Engineer: Which surface of the target does this nanobody cover?

Analyst: The target is a helix-turn-helix transcriptional regulator from Gaiella sp., possibly just one domain of it. The nanobody covers the largely hydrophobic N-terminal helix, the acidic loop after it, and one face of a later helix. Every structure and binding effect described here is a computational prediction, not a measurement.

Engineer: The target sequence is: MTSLLAEILEGEPLTERETEILEGVAEGETAVQTGRRLYLSSETVKGYRKRVIAKLGARNAPHAVAVAIRRGLLPLSPSGMHRPIPVQIRAHAGRAERSR

The starting nanobody, numbered sequentially along its chain, is: QVQLVETGGGSVQAGDSLTLSCAASERIDNIDIMGWYRQVPGKEREPVAALNVSSGRTNYADSVEGRFTISRDNAKNTMYLRMSSLKPEDTAVYYCAALILGSDGIDYIYWGQGTQVTVSS

Predicted complex (target, then binder):
């Protein structure tokens, strides 16, 4: 499969299973940990992560989380294990910085 | 397993039109993405057109956009590639492909055997 097929997946809605996988990434779980929670092998979790990344048009799993939050597909609130990080503007050694 | 059989290839002159067909052994409704690739001997297989079955979205390689149209007929379990304004550089073996997004997290791709298209100037 090439970039053409990855492009056609972009914009497709996440399934329930795919959302559960992405929630694991957002909570900082390893593929093994997500697999234990969802009763999947770590290889299956990694496969789903690649699919989710393609659907969201993201570059990698952390970027997929950020994209999903911006689109309202994942909560930013601390309803799960993940606490929201307050938006701050911090300057450090020659750069303006935003919290992540 | 999905089996795909391409037909409709042949030899034509530059400027002609040709329609390729891809018959699937499974209902097209059960396939997530269908597409066409082509390969010139000695070169890598390149994507030509893709169709997202559930959404109906299509995507095309830049070299064929505006000239080729991918479509399907669910009743016949068949995908089509209508090629118009054919050029000698469209000469290749054309393969249809089906992608199934497995519930095991694995993306499965199935290929047809290919059909030759030859465009003479």
């Amino acid at each position: 499969m090439t970039s053409l097929l990855a492009e056609i997946l972009e914009g497709e809605p996440l399934t329930e299973r795919e959302t559960e996988i992405l929630e694991g990434v957002a909570e900082g779980e390893t593929a093994v940990q997500t697999g234990r929670r969802l009763y999947l092998s770590s290889e299956t979790v990694k496969g789903y992560r690649k699919r989710v990344i393609a659907k969201l048009g993201a570059r990698n799993a952390p970027h997929a989380v950020a994209v999903a939050i911006r689109r309202g597909l994942l909560p930013l609130s601390p309803s799960g294990m993940h606490r929201p990080i307050p938006v701050q503007i911090r300057a450090h050694a020659g750069r303006a910085e935003r919290s992540r | 397993q999905v089996q795909l059989v391409e037909t409709g290839g042949g030899s034509v002159q530059a400027g002609d039109s040709l329609t390729l067909s891809c018959a699937a052994s499974e209902r097209i409704d059960n396939i997530d993405i269908m597409g066409w690739y082509r390969q010139v001997p000695g070169k890598e297989r390149e994507p030509v057109a893709a169709l997202n079955v559930s959404s109906g979205r299509t995507n095309y390689a830049d070299s064929v956009e505006g000239r080729f149209t991918i479509s399907r007929d669910n009743a016949k379990n068949t995908m089509y590639l209508r090629m118009s304004s054919l050029k000698p550089e469209d000469t290749a073996v054309y393969y249809c492909a089906a992608l199934i997004l497995g519930s095991d997290g694995i993306d499965y791709i199935y290929w047809g055997q290919g059909t030759q298209v030859t465009v003479s100037s």

What does L99G+L101T+S103T do in CDR3?

Analyst: The binder's Leu99 rests on target Met1, Leu101 lies against target Arg51, and the backbone of Ser103 hydrogen-bonds to target Tyr48. The mutant is predicted to bind worse, so the starting design remains the incumbent. No reliable pose emerges. Losing two leucines may cost hydrophobic contact, but the three effects cannot be separated.

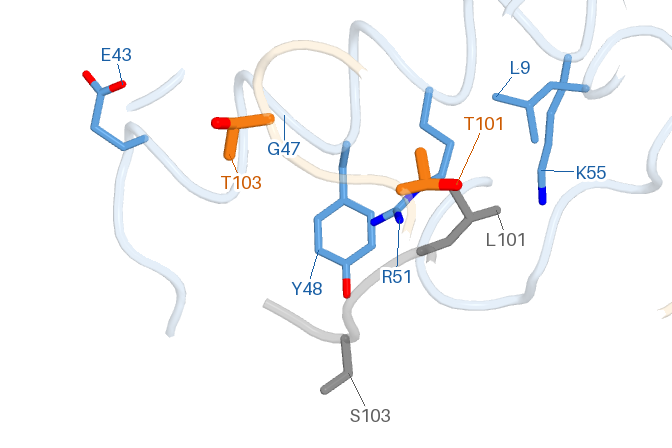
L101T and S103T near target Tyr48 and Arg51, with old side chains in gray, new ones in orange and target residues in blue. Each close-up shows one of several predicted models, with close polar atoms joined by dashes; the text counts only contacts that most of the models share.

Engineer: What about N52L in CDR2?

Analyst: Asn52 sits against target Ile8 and hydrogen-bonds to target Glu12. The mutation is predicted to boost binding and is carried forward. Leu52 gives up the hydrogen bond but contacts both residues. A nonpolar side chain of similar size probably suits Ile8 and the carbon stem of Glu12 better.

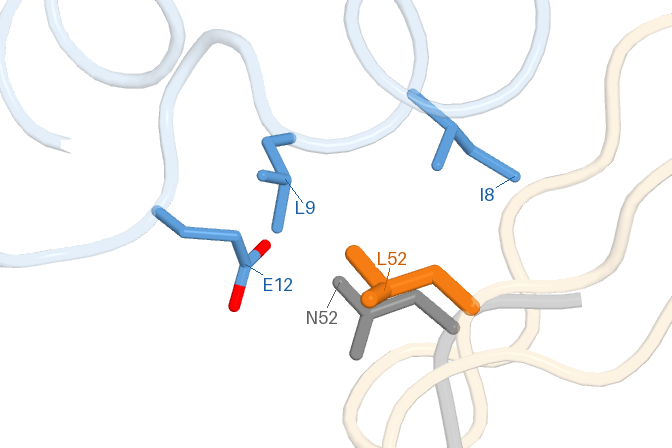
N52L beside target Ile8, Leu9 and Glu12.

Engineer: And R57G, in the same loop?

Analyst: Arg57 hydrogen-bonds to the target backbone at Ile8 and Glu10. Glycine here is expected to reduce affinity sharply, and the incumbent stays. The mutant cannot be placed with confidence. Arginine can donate hydrogen bonds to carbonyls left exposed at the end of a helix, and removing it likely frees that anchor.

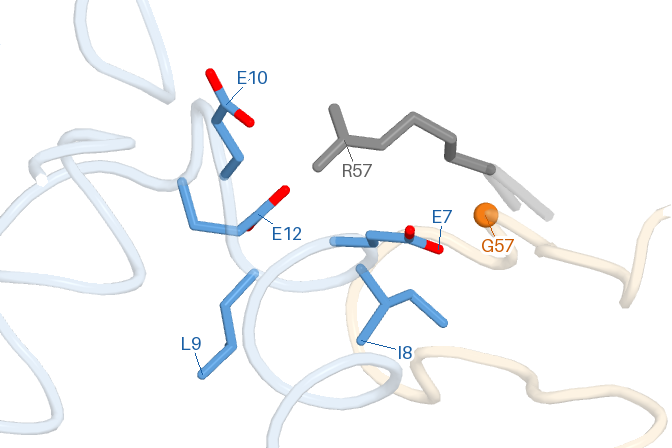
R57G alongside target Glu7, Ile8, Glu10 and Glu12.

Engineer: How does G105S fare in CDR3?

Analyst: Gly105 only brushes target Thr44, Gly47, Tyr48 and Arg51. With serine, the nanobody is predicted to bind worse, so glycine stays. The pose becomes uncertain. Such faint contacts explain little, though the loop may need a backbone shape that glycine adopts more easily.

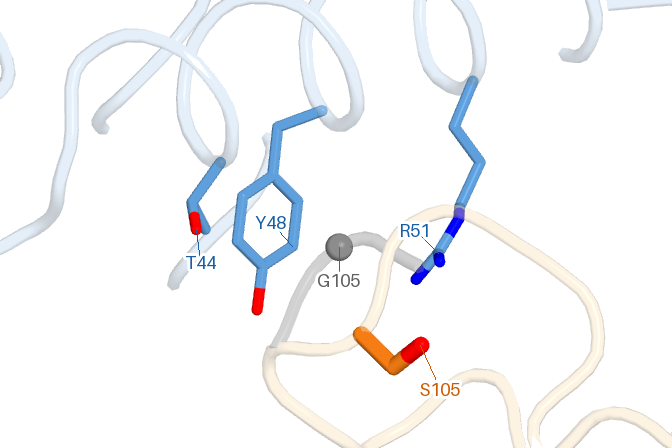
G105S near target Thr44, Tyr48 and Arg51.

Engineer: What happens with L101G?

Analyst: In the incumbent, Leu101 leans on target Leu9 and Arg51. The mutation is predicted to diminish binding greatly and is dropped. There is no dependable pose to inspect, but in this version of CDR3 the leucine probably helps hold the loop against both helices.

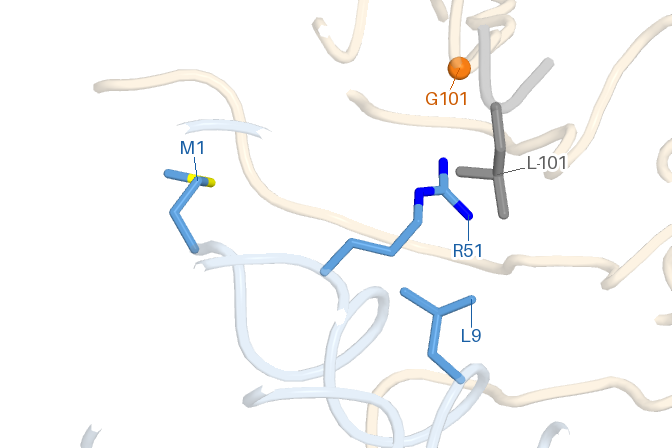
L101G with target Met1, Leu9 and Arg51.

Engineer: What does I33L do in CDR1?

Analyst: Ile33 nestles against target Ile8 and Leu9. Its isomer is expected to reduce affinity, leaving the incumbent in place. Leu33 keeps Ile8 but loses Leu9. The two side chains are equally large, so the position of the branch seems to matter.

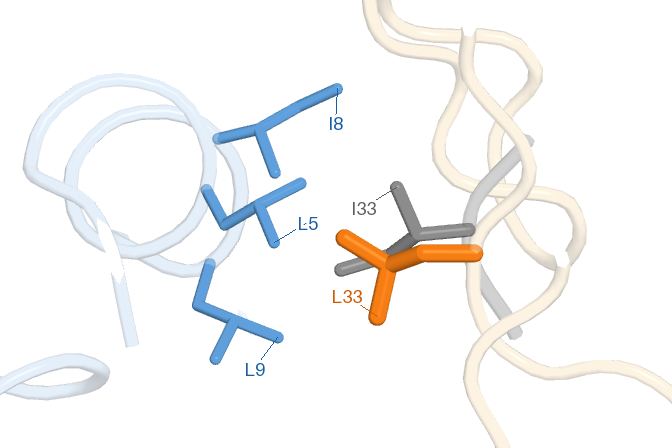
I33L facing target Leu5, Ile8 and Leu9.

Engineer: How about L101G+S103G+Y108P?

Analyst: Leu101 contacts target Leu9 and Arg51, the Ser103 backbone bonds to target Tyr48, and Tyr108 has no consistent target contact. This mutant is predicted to bind better and becomes the incumbent. The new glycines only graze the target, while Pro108 settles on target Leu5.

The contacts around target Arg51 are rearranged. The binder's Asp32 takes over the salt bridge from Asp107, and Ile106 moves against the arginine. The backbone hydrogen bonds from Gly102 to Arg51 and from Asp104 to target Thr44 disappear. Since L101G alone is strongly unfavorable, the combination probably lets CDR3 adopt a different shape, and no single mutation can take the credit.

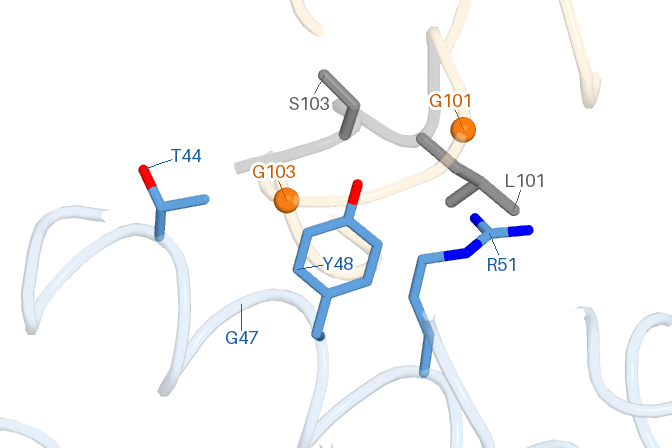
S103G and L101G near target Thr44, Gly47, Tyr48 and Arg51, with the old binder laid onto the new pose.

Engineer: What comes of L52Q+L99I+G103Y?

Analyst: Leu52 lies on target Ile8 and Glu12. Leu99 skims target Leu5 and Arg51, and Gly103 skims the later helix around Thr44. The set is predicted to diminish binding and is not kept. Gln52 retains Ile8 and hydrogen-bonds to Glu12, Ile99 meets Leu5, and Tyr103 meets Thr44, but Pro108 leaves Leu5. That loss or the return of a polar residue at 52 may outweigh the gains.

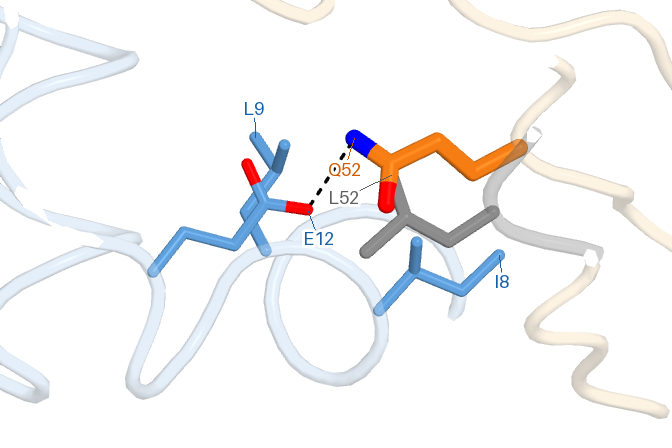
L52Q next to target Ile8, Leu9 and Glu12.

Engineer: And S54F in CDR2?

Analyst: Ser54 makes only glancing contact with target Glu12. Phenylalanine is predicted to bind worse, so serine remains. The ring finds no lasting partner on the target, and likely just adds exposed hydrophobic surface beside an acidic loop.

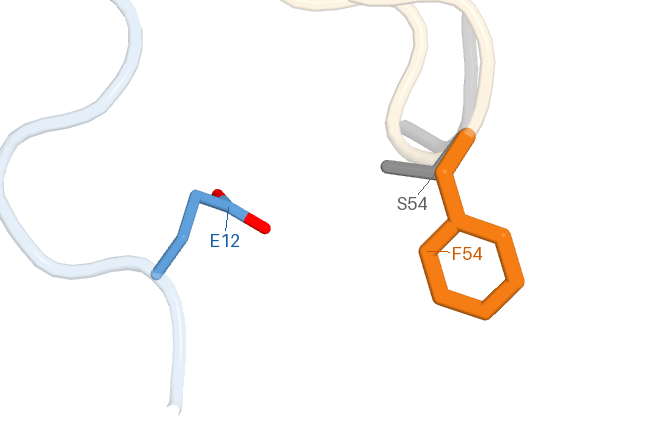
S54F near target Glu12.

Engineer: What is the effect of I33V+A50G+L51V?

Analyst: Ile33 now contacts target Leu5, Ile8 and Leu9. Ala50 lightly touches Leu5 and Ile8, and Leu51 just reaches Ile8. Shrinking all three is expected to reduce affinity, and the incumbent holds. Val33 keeps the same partners, while Gly50 and Val51 stay marginal. The binder's Ile100 gains a backbone hydrogen bond to target Arg51, and Ile106 reaches target Ala6. However, Arg57 no longer rests on Ile8, and Asn59 loses its hydrogen bond to target Glu7, which suggests a looser CDR2 grip.

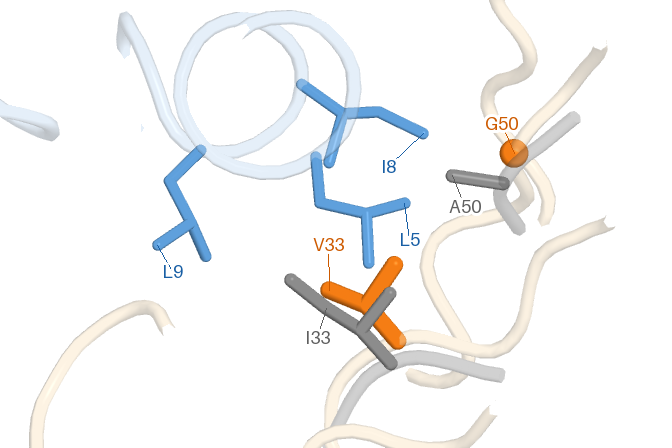
I33V and A50G opposite target Leu5, Ile8 and Leu9.

Engineer: What does L52W do?

Analyst: Leu52 is seated on target Ile8 and Glu12. With tryptophan, the nanobody is predicted to bind much worse, so leucine stays. No convincing pose forms, plausibly because the double ring is too bulky for this spot.

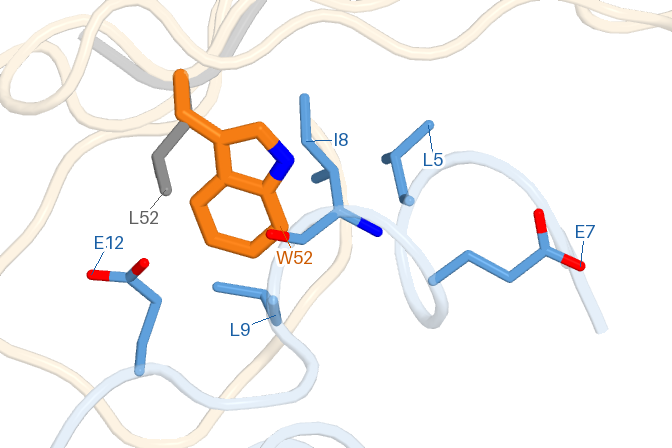
L52W near target Ile8, Leu9 and Glu12, with the mutant laid onto the earlier design's pose.

Engineer: And L52F+T58V+G102R?

Analyst: Besides Leu52 on target Ile8 and Glu12, this involves Thr58, which grazes Ile8, and Gly102, which grazes target Gly47, Tyr48 and Arg51. The combination is predicted to diminish binding severely and is discarded. Its placement is unresolved. Phe52 may crowd the site, or Arg102 may be repelled by Arg51, but neither is tested alone.

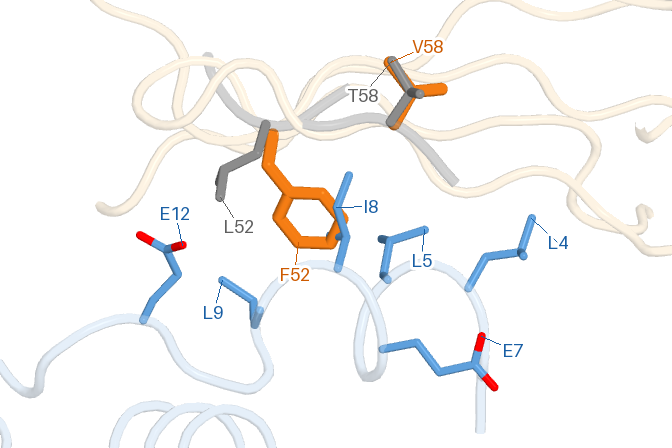
L52F and T58V near target Glu7, Ile8 and Glu12, with the mutant laid onto the earlier design's pose.

Engineer: How does I106L fare in CDR3?

Analyst: Ile106 lies against target Lys50 and Arg51. This mutation is expected to enhance affinity, giving a new incumbent. Leu106 contacts target Thr2 and Ala6 instead, and Pro108 comes off target Leu5. Leucine's shape may fit the N-terminal helix well enough to repay that loss.

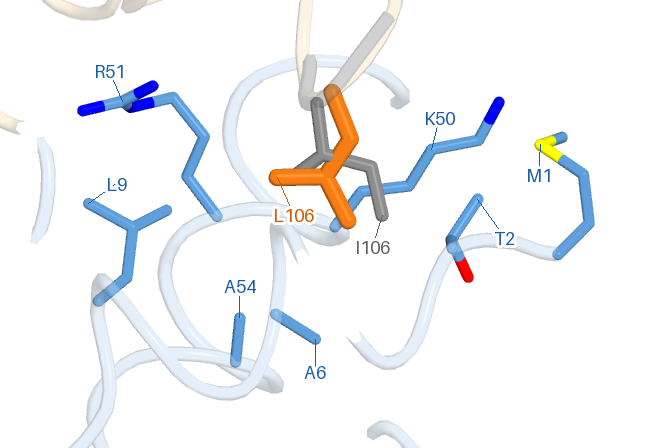
I106L among target Thr2, Ala6, Lys50 and Arg51.

Engineer: What about M34L+D104E+I109L?

Analyst: Met34 in CDR1 and Ile109 in CDR3 have no regular contact with the target, and Asp104 only brushes target Gly47. The mutant is predicted to bind better, and all three mutations are carried forward. None of the new side chains holds a steady target contact, and Gly105 loses a backbone hydrogen bond to target Arg51. The contacts do not explain this gain.

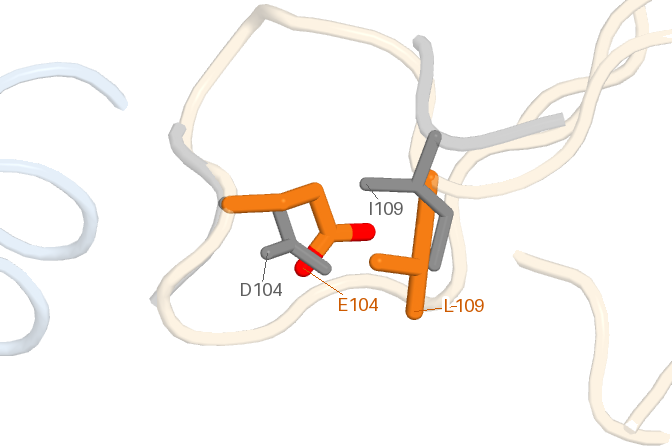
D104E and I109L, with no target residue close enough to be drawn.

Engineer: What happens with L52S+G101L+L106I?

Analyst: Leu52 covers target Ile8 and Glu12, Gly101 skims target Tyr48 and Arg51, and Leu106 rests on target Ala6. A steep reduction in affinity is expected, so the incumbent stands. The pose is too uncertain to read. The set removes two leucines that were each favorable alone and puts bulk back at 101, so several causes are possible.

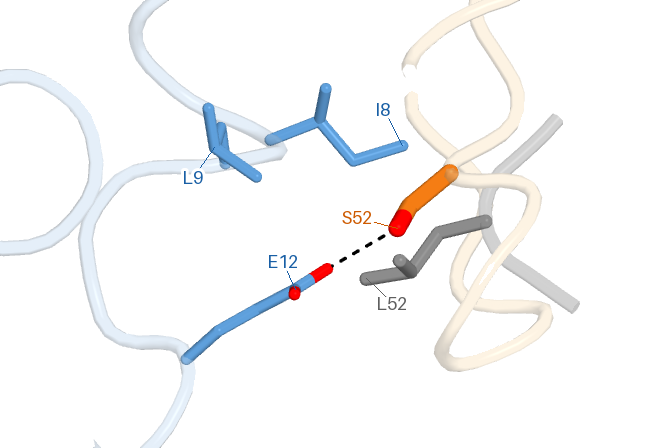
L52S beside target Ile8, Leu9 and Glu12.

Engineer: And G101L by itself?

Analyst: Gly101 has just that light contact with target Tyr48 and Arg51. Restoring leucine is predicted to diminish binding greatly, so glycine is retained. Leu101 presses on Arg51, and the salt bridge from the binder's Asp32 is lost. Leu99 loses its contact with target Leu5, while Leu106 shifts from target Ala6 to Leu9 and Arg51. The leucine that suits the earlier CDR3 apparently obstructs the rearranged one.

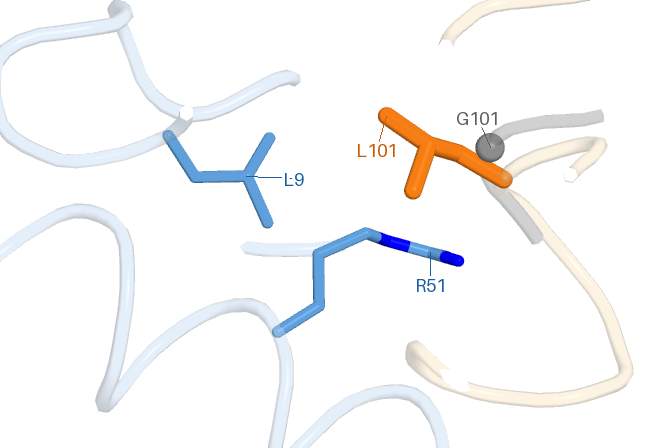
G101L near target Leu9 and Arg51.

Engineer: What does R57I+T58Y+N59F do?

Analyst: Arg57 hydrogen-bonds to the target backbone at Glu7, Ile8 and Glu10, and lies along Ile8, which Thr58 grazes. Asn59 bonds to target Glu7 and the Leu4 backbone while resting on Leu4 and Ile8. The mutant is predicted to bind far worse and is set aside. It has no trustworthy pose. Isoleucine and phenylalanine side chains cannot make those hydrogen bonds, which is the likely cost.

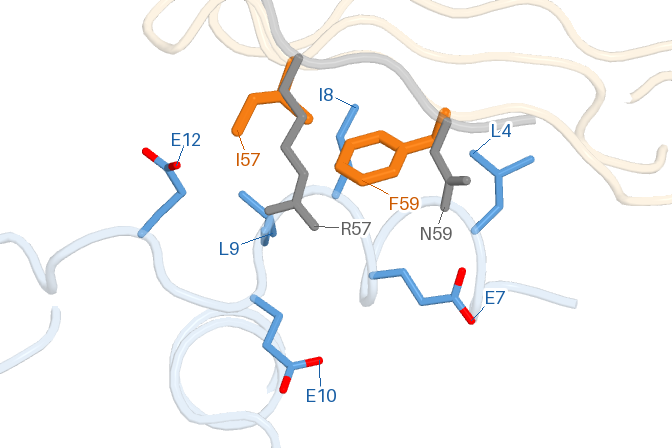
N59F and R57I near target Leu4, Glu7, Ile8 and Glu10, with the mutant laid onto the earlier design's pose.

Engineer: And R57Y+N59D+G102N?

Analyst: Arg57 and Asn59 form that same network along the target's N-terminal helix, and Gly102 passes close to target Gly47, Tyr48 and Arg51. These mutations are expected to reduce affinity drastically, and the incumbent is unchanged. Again the placement is uncertain. Tyrosine lacks arginine's multiple donors, and Asp59 would put a negative charge beside target Glu7, though the individual effects are unknown.

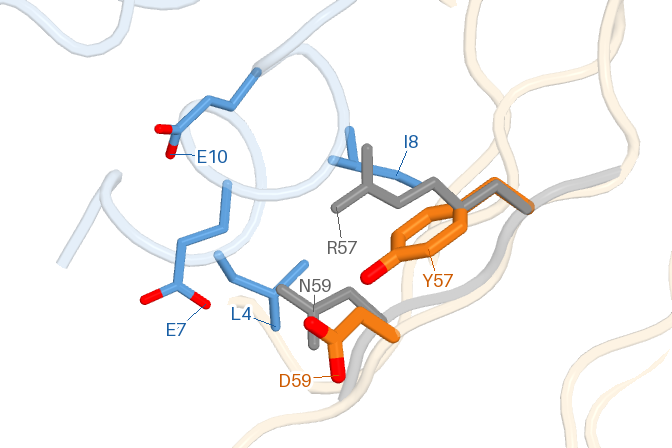
R57Y and N59D near target Leu4, Glu7, Ile8 and Glu10, with the mutant laid onto the earlier design's pose.

Engineer: Which design is best overall?

Analyst: The one carrying M34L+N52L+L101G+S103G+D104E+I106L+Y108P+I109L. It is predicted to bind far better than the start, and its interface is modelled with confidence. Its sequence is: QVQLVETGGGSVQAGDSLTLSCAASERIDNIDILGWYRQVPGKEREPVAALLVSSGRTNYADSVEGRFTISRDNAKNTMYLRMSSLKPEDTAVYYCAALIGGGEGLDPLYWGQGTQVTVSS

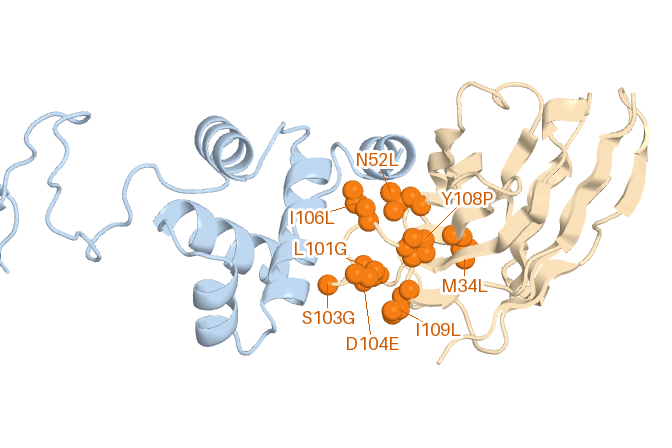
The whole final complex, with the target in pale blue, the binder in pale orange and the side chains that differ from the start as orange spheres.

Engineer: So what does this target want from a binder?

Analyst: The predictions favor aliphatic cover for the N-terminal helix. The binder's framework Pro47 lies on target Leu4, Leu99 on Leu5, Leu106 on Ala6, Leu52 on Ile8 and Ile33 on Leu9. Shape matters, since isoleucine is preferred to leucine at 33 and the reverse holds at 106.

They also favor hydrogen-bond donors along that helix and its end. Arg57 serves the target backbone at Glu7, Ile8 and Glu10, and Asn59 serves Glu7 and the Leu4 backbone, although Asn59 is never changed alone. On the later helix, target Arg51 pairs with an acidic side chain, here Asp32.

The predictions argue against replacing Arg57, putting large aromatics at 52 or 54, or giving Gly105 a side chain in the earlier CDR3. Position 101 has to be chosen with the rest of its loop: leucine is favored in the starting CDR3, and glycine in the version with Gly103 and Pro108.